# A helical minibinder against Rothia competence damage-inducible protein A

The starting design is an 83-residue helical minibinder that lays its first helix across a largely helical face of the target, competence damage-inducible protein A from Rothia.

Target sequence: MMGEGIRMVGPTEVEEAARSLHDALAGTGRTVATAESLTGGDVGGAICTIAGASEYYLGGVISYASAVKAAVLGVDRGLLERCGSVDAEVAVQMAAGTARVCGADYGVSTTGVAGPEPHDGKPVGTVFIGVFGPAGSAAHERHYTGDRAQIRAQATYDAILLLQAVASA

Starting binder: MKRIRKLEREIHGMFLEADLDYEDLAEVLNKLQNAKNPEEAREVIRKVIEKASSLSEKAKKFLEKLLYEYVEAVEEYLEEQSQ

Co-folded model of the target and the binder:
């Protein structure tokens, strides 16, 4: 049962999340795209492990550097200079940017601090997951525990679950 | 058990959309698992929907449906284990 465990997110949980997203989106005609920073491609990679994902997953951008967030995803340069990359509005703009670049109906983004050190004035484990879709945009702030790998896995898992919730509504 | 785990993932995604954290999710699921009667479950669900104020009315109805389905799935699982 949920409440019994610590947040132990491993490859099995991520694969199950990706399969659940597939079951929700296949056949609907809805399309999605990803924009990733700290997760380094893990969100898009997980989605792509499911055969048939190309029906709804159009692609993504790994915008690990701030310059790439600006140049490729259109994240406002002034915002990045003032707030750094670990920011709610940056996450929103990343999600909208990847949807536009890829031609998808929905976008999801991840930007945050995987550690081992704080970054952009935020403590380790601070992650923003952005979403974009026809109903609008939002960013969701998360505070994960664990080492770098565990933080990235939790963010990957949550990004997929959130994308499903938004794109299936 | 697969049904329960699938519902937990769907509910988790809705909690993320509502800006509710994992601790909130764990607490709610635990209370629903241990509800002694339907009225207790309904009260837990009502409070969750109140807390999920940022969701659209459509999303709130969907979350409510998932939570009731979760209660049903847990009850069916427990009944099977007692037979």
């Amino acid at each position: 049962m949920m409440g019994e465990g610590i947040r132990m997110v491993g490859p099995t949980e991520v694969e199950e999340a990706a399969r659940s997203l597939h079951d929700a989106l296949a056949g609907t005609g809805r399309t999605v795209a990803t924009a990733e920073s700290l997760t380094g491609g893990d969100v898009g990679g997980a989605i792509c492990t499911i055969a048939g994902a190309s029906e709804y997953y159009l692609g993504g951008v790994i915008s690990y550097a701030s310059a790439v967030k600006a140049a490729v995803l259109g994240v406002d340069r002034g915002l990045l200079e003032r707030c750094g990359s670990v920011d709610a509005e940056v996450a929103v703009q990343m999600a909208a940017g990847t949807a536009r670049v890829c031609g998808a109906d929905y976008g999801v983004s991840t930007t945050g601090v995987a550690g081992p050190e704080p970054h952009d004035g935020k403590p380790v484990g601070t992650v923003f997951i952005g979403v974009f879709g026809p109903a609008g945009s939002a960013a969701h702030e998360r505070h994960y525990t664990g080492d770098r790998a565990q933080i990235r896995a939790q963010a990957t898992y949550d990004a997929i679950l959130l994308l499903q919730a938004v794109a299936s509504a | 058990m697969k049904r329960i785990r699938k519902l937990e993932r769907e509910i988790h995604g809705m909690f993320l959309e509502a800006d509710l954290d994992y601790e909130d999710l764990a607490e709610v699921l635990n209370k629903l698992q241990n509800a002694k009667n339907p009225e207790e479950a309904r009260e837990v669900i009502r409070k969750v929907i109140e807390k999920a104020s940022s969701l659209s009315e459509k999303a709130k109805k969907f979350l409510e449906k998932l939570l009731y389905e979760y209660v049903e799935a847990v009850e069916e699982y427990l009944e099977e284990q007692s037979q």

Along helix 1, binder R5 and R9 form salt bridges with target E16, while binder R9 and H12 lie against target Y157 and L161. Binder L16 nestles among target R142, D158 and L162, and its backbone hydrogen-bonds to target H140, as does binder D19 in the following loop. Residues from helices 1, 2 and 4 gather around the target's N-terminus.

Every structure and binding effect described here is computed, not measured.

## The end of helix 1 and its loop

Trial 1, L16->R, gives a far poorer predicted binder. The leucine sat against target R142, D158 and L162, whereas the arginine variant cannot be placed reliably. A long, charged side chain probably suits neither the hydrophobic surface of target L162 nor the positive charge of target R142.

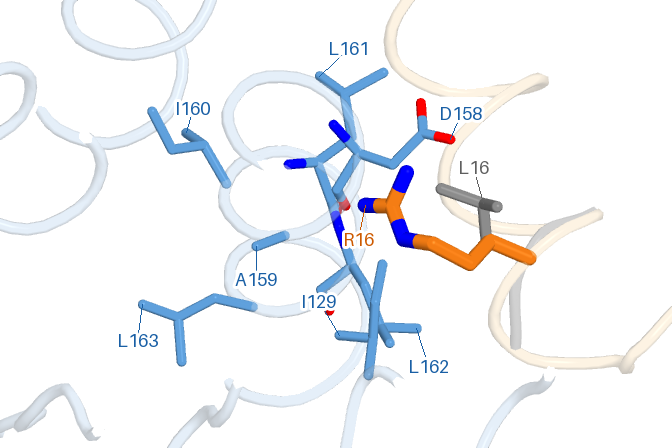
L16->R overlaid on the earlier pose near target D158, L161 and L162, with the old side chain gray, the new one orange and target residues blue. In every panel, a dashed line is a polar contact in that particular model; the text follows the consensus of the predictions, so the two can differ.

Trial 2, E8->L/D19->Q, is also a much poorer predicted binder than the start. Binder E8 rested on target M2 and binder D19 hydrogen-bonded to target H140, but no dependable pose remains for comparison. Either replacement, or both, could be responsible.

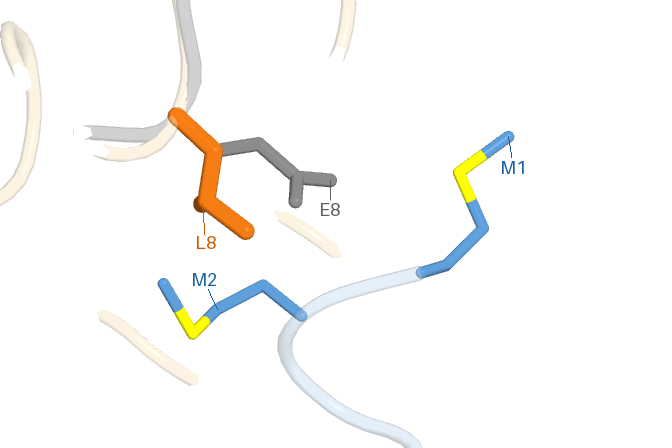
E8->L overlaid on the earlier pose beside target M1 and M2.

## The target's C-terminal helix and the binder's helices 3 and 4

In trial 3, E17->F/F62->Y makes a far better predicted binder and becomes the best design so far. Binder E17 only grazed target H140, L162, A165 and V166; the phenylalanine settles onto target L162, A165, V166 and A169. Binder F62 had no lasting contact, while Y62 leans on target S168 and A169.

Elsewhere, binder K6 gains a salt bridge to target D23, binder E10 a hydrogen bond to target Q164, and binder M14 a contact with target A165. Binder L20 loses its backbone hydrogen bond to target R142. Covering a hydrophobic patch with a ring instead of a carboxylate is an appealing explanation, but the two replacements arrive together and neither can take the credit alone.

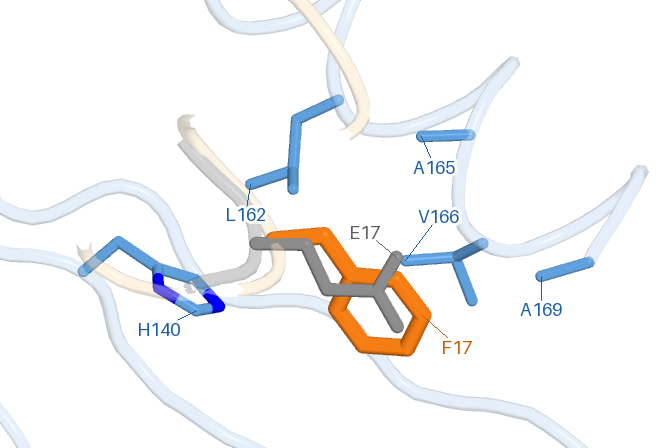
E17->F with target H140, L162, A165, V166 and A169.

Trial 4, E50->K, leaves predicted binding about the same and is not kept. Neither side chain makes steady contact with the target from this helix 3 position, which presumably explains why reversing the charge matters so little.

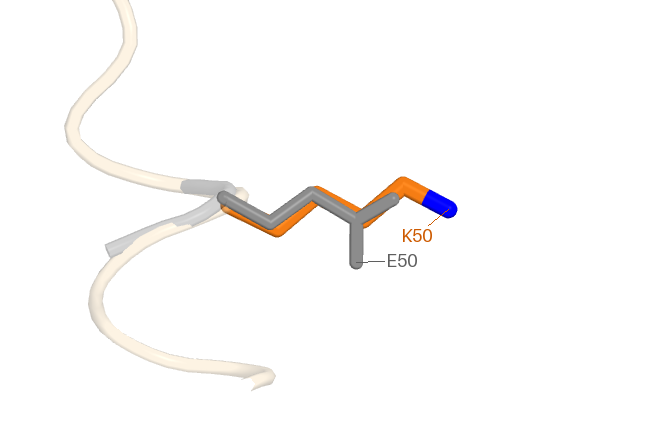
E50->K, with no target residue near enough to draw.

## The centre of the interface and its rim

With H12->Y, trial 5 produces a better predicted binder, and the replacement is carried forward. The histidine lay against target Y157 and L161. Tyrosine keeps those contacts, extends to target R7 and D158, and hydrogen-bonds to target R7, R142 and D158. It seems to match a mixed site, offering a ring to the hydrophobic part and a hydroxyl to the charged groups beyond.

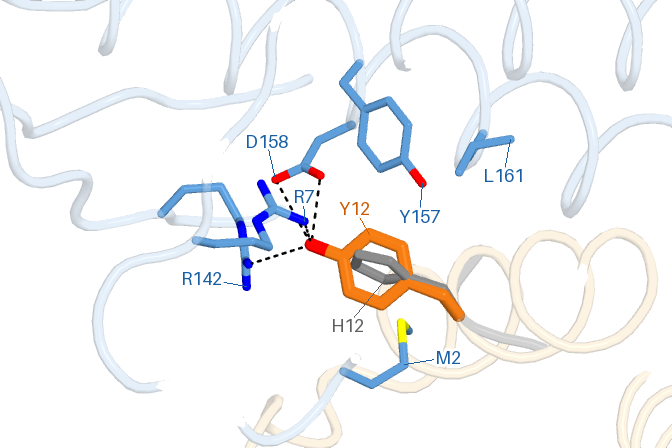
H12->Y among target R7, R142, Y157, D158 and L161.

Trial 6, K58->R, is neither a better nor a poorer predicted binder, so lysine stays. From helix 4, the lysine already touches target A169, the last residue of the chain. Arginine adds a hydrogen bond to that residue's backbone, perhaps worth little at an edge where water can compete.

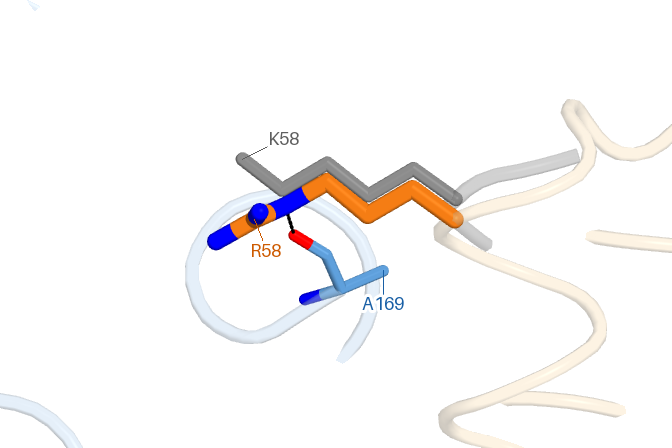
K58->R beside target A169.

E10->R, in trial 7, yields a far poorer predicted binder. In the best design so far, this helix 1 glutamate only brushes target S20 and Q164. The arginine instead meets target A169, and the whole pose shifts. The original arrangement may have trouble accommodating a longer, positive side chain here.

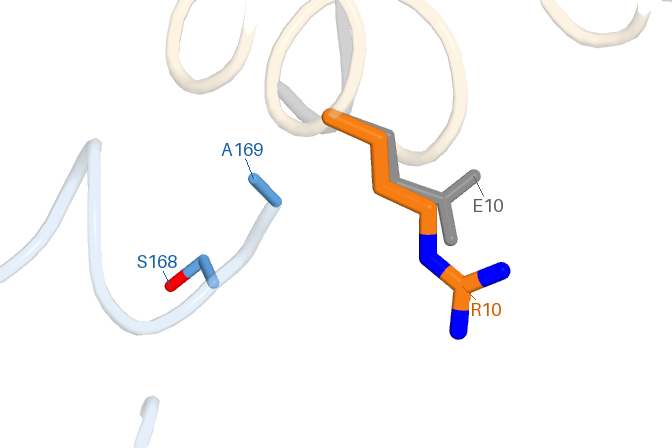
E10->R near target S168 and A169, with the old binder overlaid on the new pose.

## Along the contact face of helix 1

Trial 8 combines R9->E/L25->K, and the result is a far poorer predicted binder. Binder position 9 still contacts target E16 and L161, but its salt bridge to that glutamate becomes a close approach of like charges. On helix 2, binder L25 skimmed target M2, and the lysine finds no steady partner. Repulsion is a plausible cause, though the trial does not separate it from the loss of the leucine.

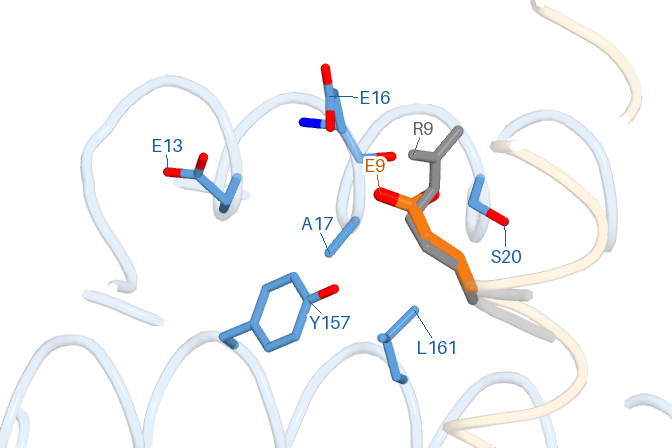
R9->E with target E13, E16, Y157 and L161.

Trial 9, Y12->E, is a poorer predicted binder. Glutamate makes a salt bridge with target R7, hydrogen-bonds to target Y157 and stays against target Y157 and L161. However, it gives up the tyrosine's hydrogen bonds to target R142 and D158 and brings negative charge close to that aspartate. Binder L16 also loses contact with target L162. The new salt bridge apparently cannot make up for these changes.

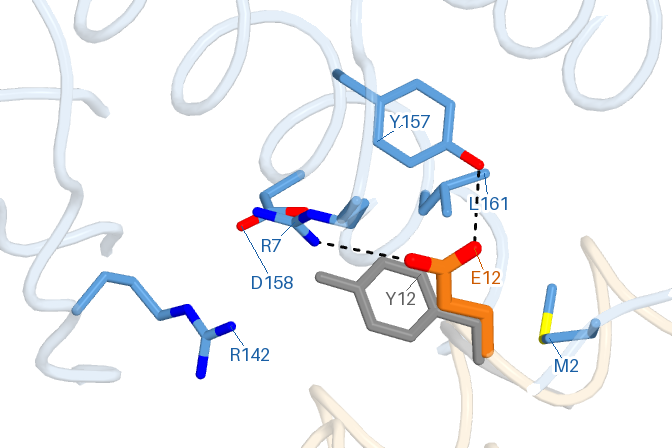
Y12->E among target R7, R142, Y157, D158 and L161.

For trial 10, L16->W/L25->W gives a much poorer predicted binder. Binder L16 fitted against target R142, D158 and L162, and binder L25 lightly touched target M2; with the tryptophans, there is no trustworthy pose. Together with trial 1, this suggests that position 16 dislikes side chains larger than leucine, although position 25 may contribute.

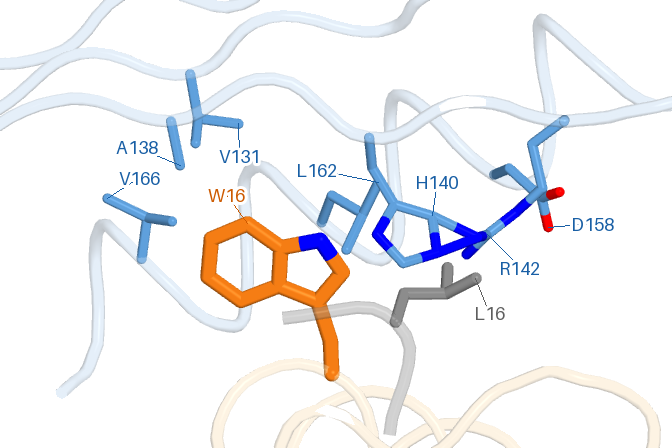
L16->W near target H140, R142, D158, L162 and V166.

Predicted binding is essentially unchanged by R9->Q in trial 11, and arginine is retained. Glutamine trades the salt bridge for hydrogen bonds to target E16 and Y157 while staying against target L161. Binder R5 gains a salt bridge with target E13, and binder F17 regains contact with target A169. A positive charge at position 9 therefore looks dispensable when other polar contacts can stand in.

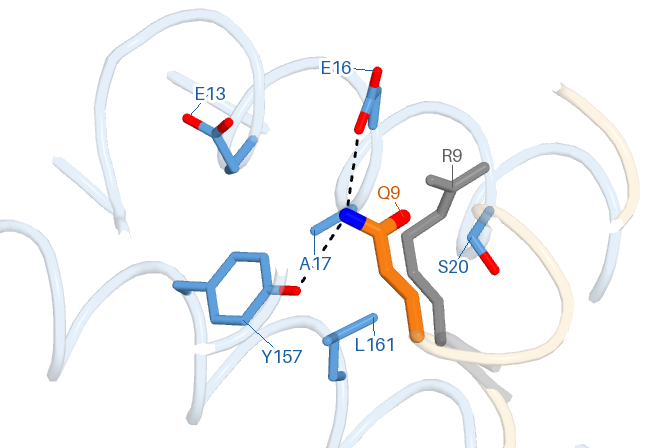
R9->Q with target E13, E16, Y157 and L161.

Trial 12, E10->A, delivers a better predicted binder, which becomes the best design so far. The glutamate had only glancing contact with target S20 and Q164, and alanine just reaches the latter, so the contacts do not explain the gain. Alanine favors helices and removes a charge with no firm partner. A preference for something small and neutral would also fit the arginine result.

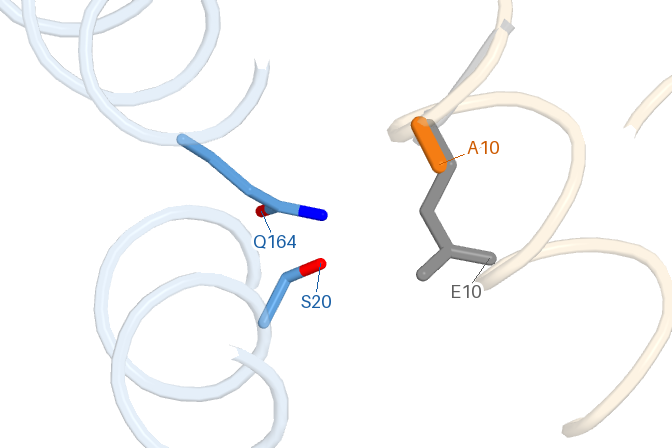
E10->A beside target S20 and Q164.

In trial 13, Y12->F/D19->H makes a far poorer predicted binder. Beforehand, binder Y12 hydrogen-bonds to target R142 and D158, and binder D19 to target H140; afterwards, the binder has no reliable placement. Losing the hydroxyl may matter, but binder D19 was also replaced in trial 2, where the pose likewise became uncertain. Neither effect is isolated.

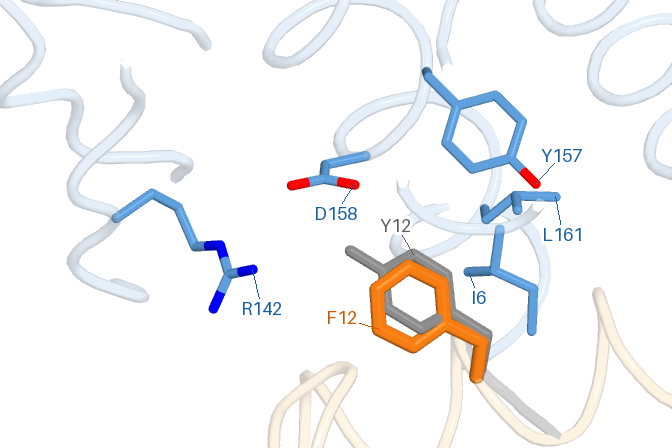
Y12->F overlaid on the earlier pose near target R142, Y157, D158 and L161.

Trial 14, K6->S, gives a comparable predicted binder and is not adopted. The lysine's salt bridge to target D23 disappears, serine makes no lasting contact, and binder E8 picks up target M1. That salt bridge seems to contribute little overall.

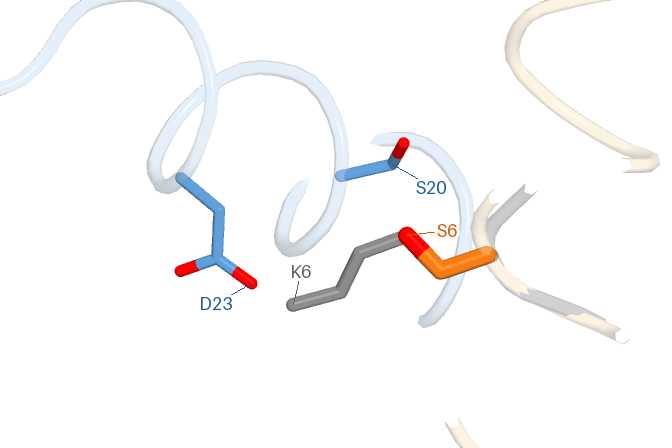
K6->S beside target S20 and D23.

R9->F/M14->L turns trial 15 into a far poorer predicted binder. Phenylalanine spreads over target M2, E16, A17, S20, Y157 and L161 but cannot form the arginine's salt bridge, although binder R5 now pairs with target E16. At binder position 14, leucine keeps target A165 and lets go of target A169.

Further along the interface, binder Y12 loses its hydrogen bond to target R142, binder L16 its contact with the same arginine, and binder F17 its contact with target A165. The pair appears to gain local contact at the expense of the central fit.

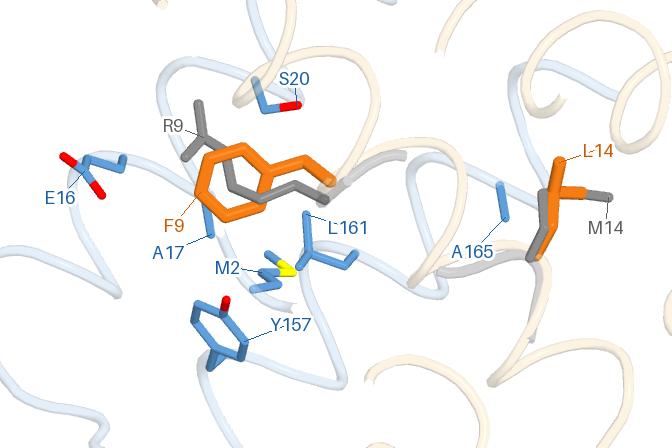
R9->F/M14->L with target M2, E16, A17, S20, Y157, L161 and A165.

Trial 16, G13->W, is a much poorer predicted binder. The glycine sits just within reach of target L161, L162 and A165, and the tryptophan variant cannot be positioned with confidence. The light contact of glycine probably reflects helices approaching closely, with no room for a bulky ring.

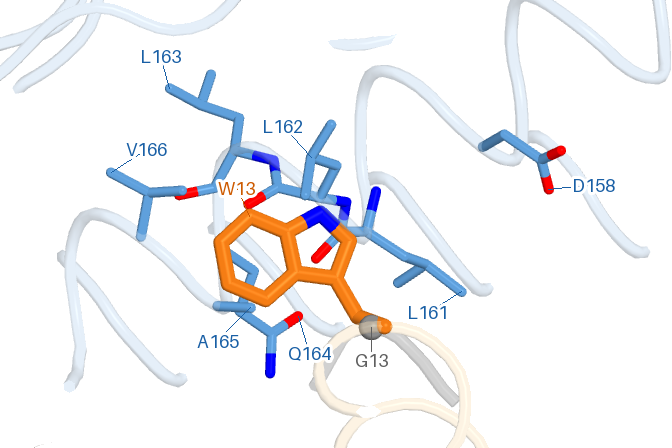
G13->W overlaid on the earlier pose against target L161, L162 and A165.

## The interface as a whole

The best design overall comes from trial 12 and carries E10->A/H12->Y/E17->F/F62->Y. It is a far better predicted binder than the start, with a confidently modelled interface.

Final binder: MKRIRKLERAIYGMFLFADLDYEDLAEVLNKLQNAKNPEEAREVIRKVIEKASSLSEKAKKYLEKLLYEYVEAVEEYLEEQSQ

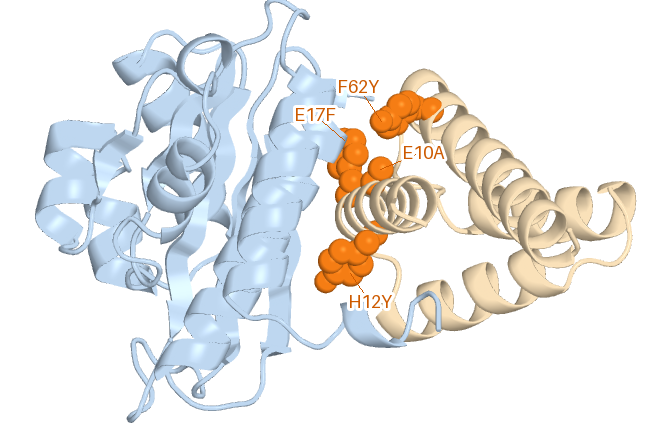
The final complex, with the target pale blue, the binder pale orange and the side chains that differ from the start as orange spheres.

The predictions favor a binder whose first helix lies closely along the target's C-terminal helix. Binder position 12 does best with tyrosine, resting on target Y157 and L161 while hydrogen-bonding to target R142 and D158. Leucine suits binder position 16, against target L162. Binder F17 and Y62, supported as a pair, cover the mostly hydrophobic stretch from target L162 to A169.

Around that centre, the predictions favor small residues at binder positions 10 and 13, and arginine or glutamine at position 9, facing target E16. Binder D19 looks worth keeping for its hydrogen bond to target H140, though it was never replaced alone. Binder positions 6, 50 and 58 tolerate the replacements tried.

The binder changes to avoid are arginine at 10 or 16, tryptophan at 13 and glutamate at 12. On the weaker evidence of paired replacements, the predictions also discourage tryptophan at 16 and glutamate or phenylalanine at 9.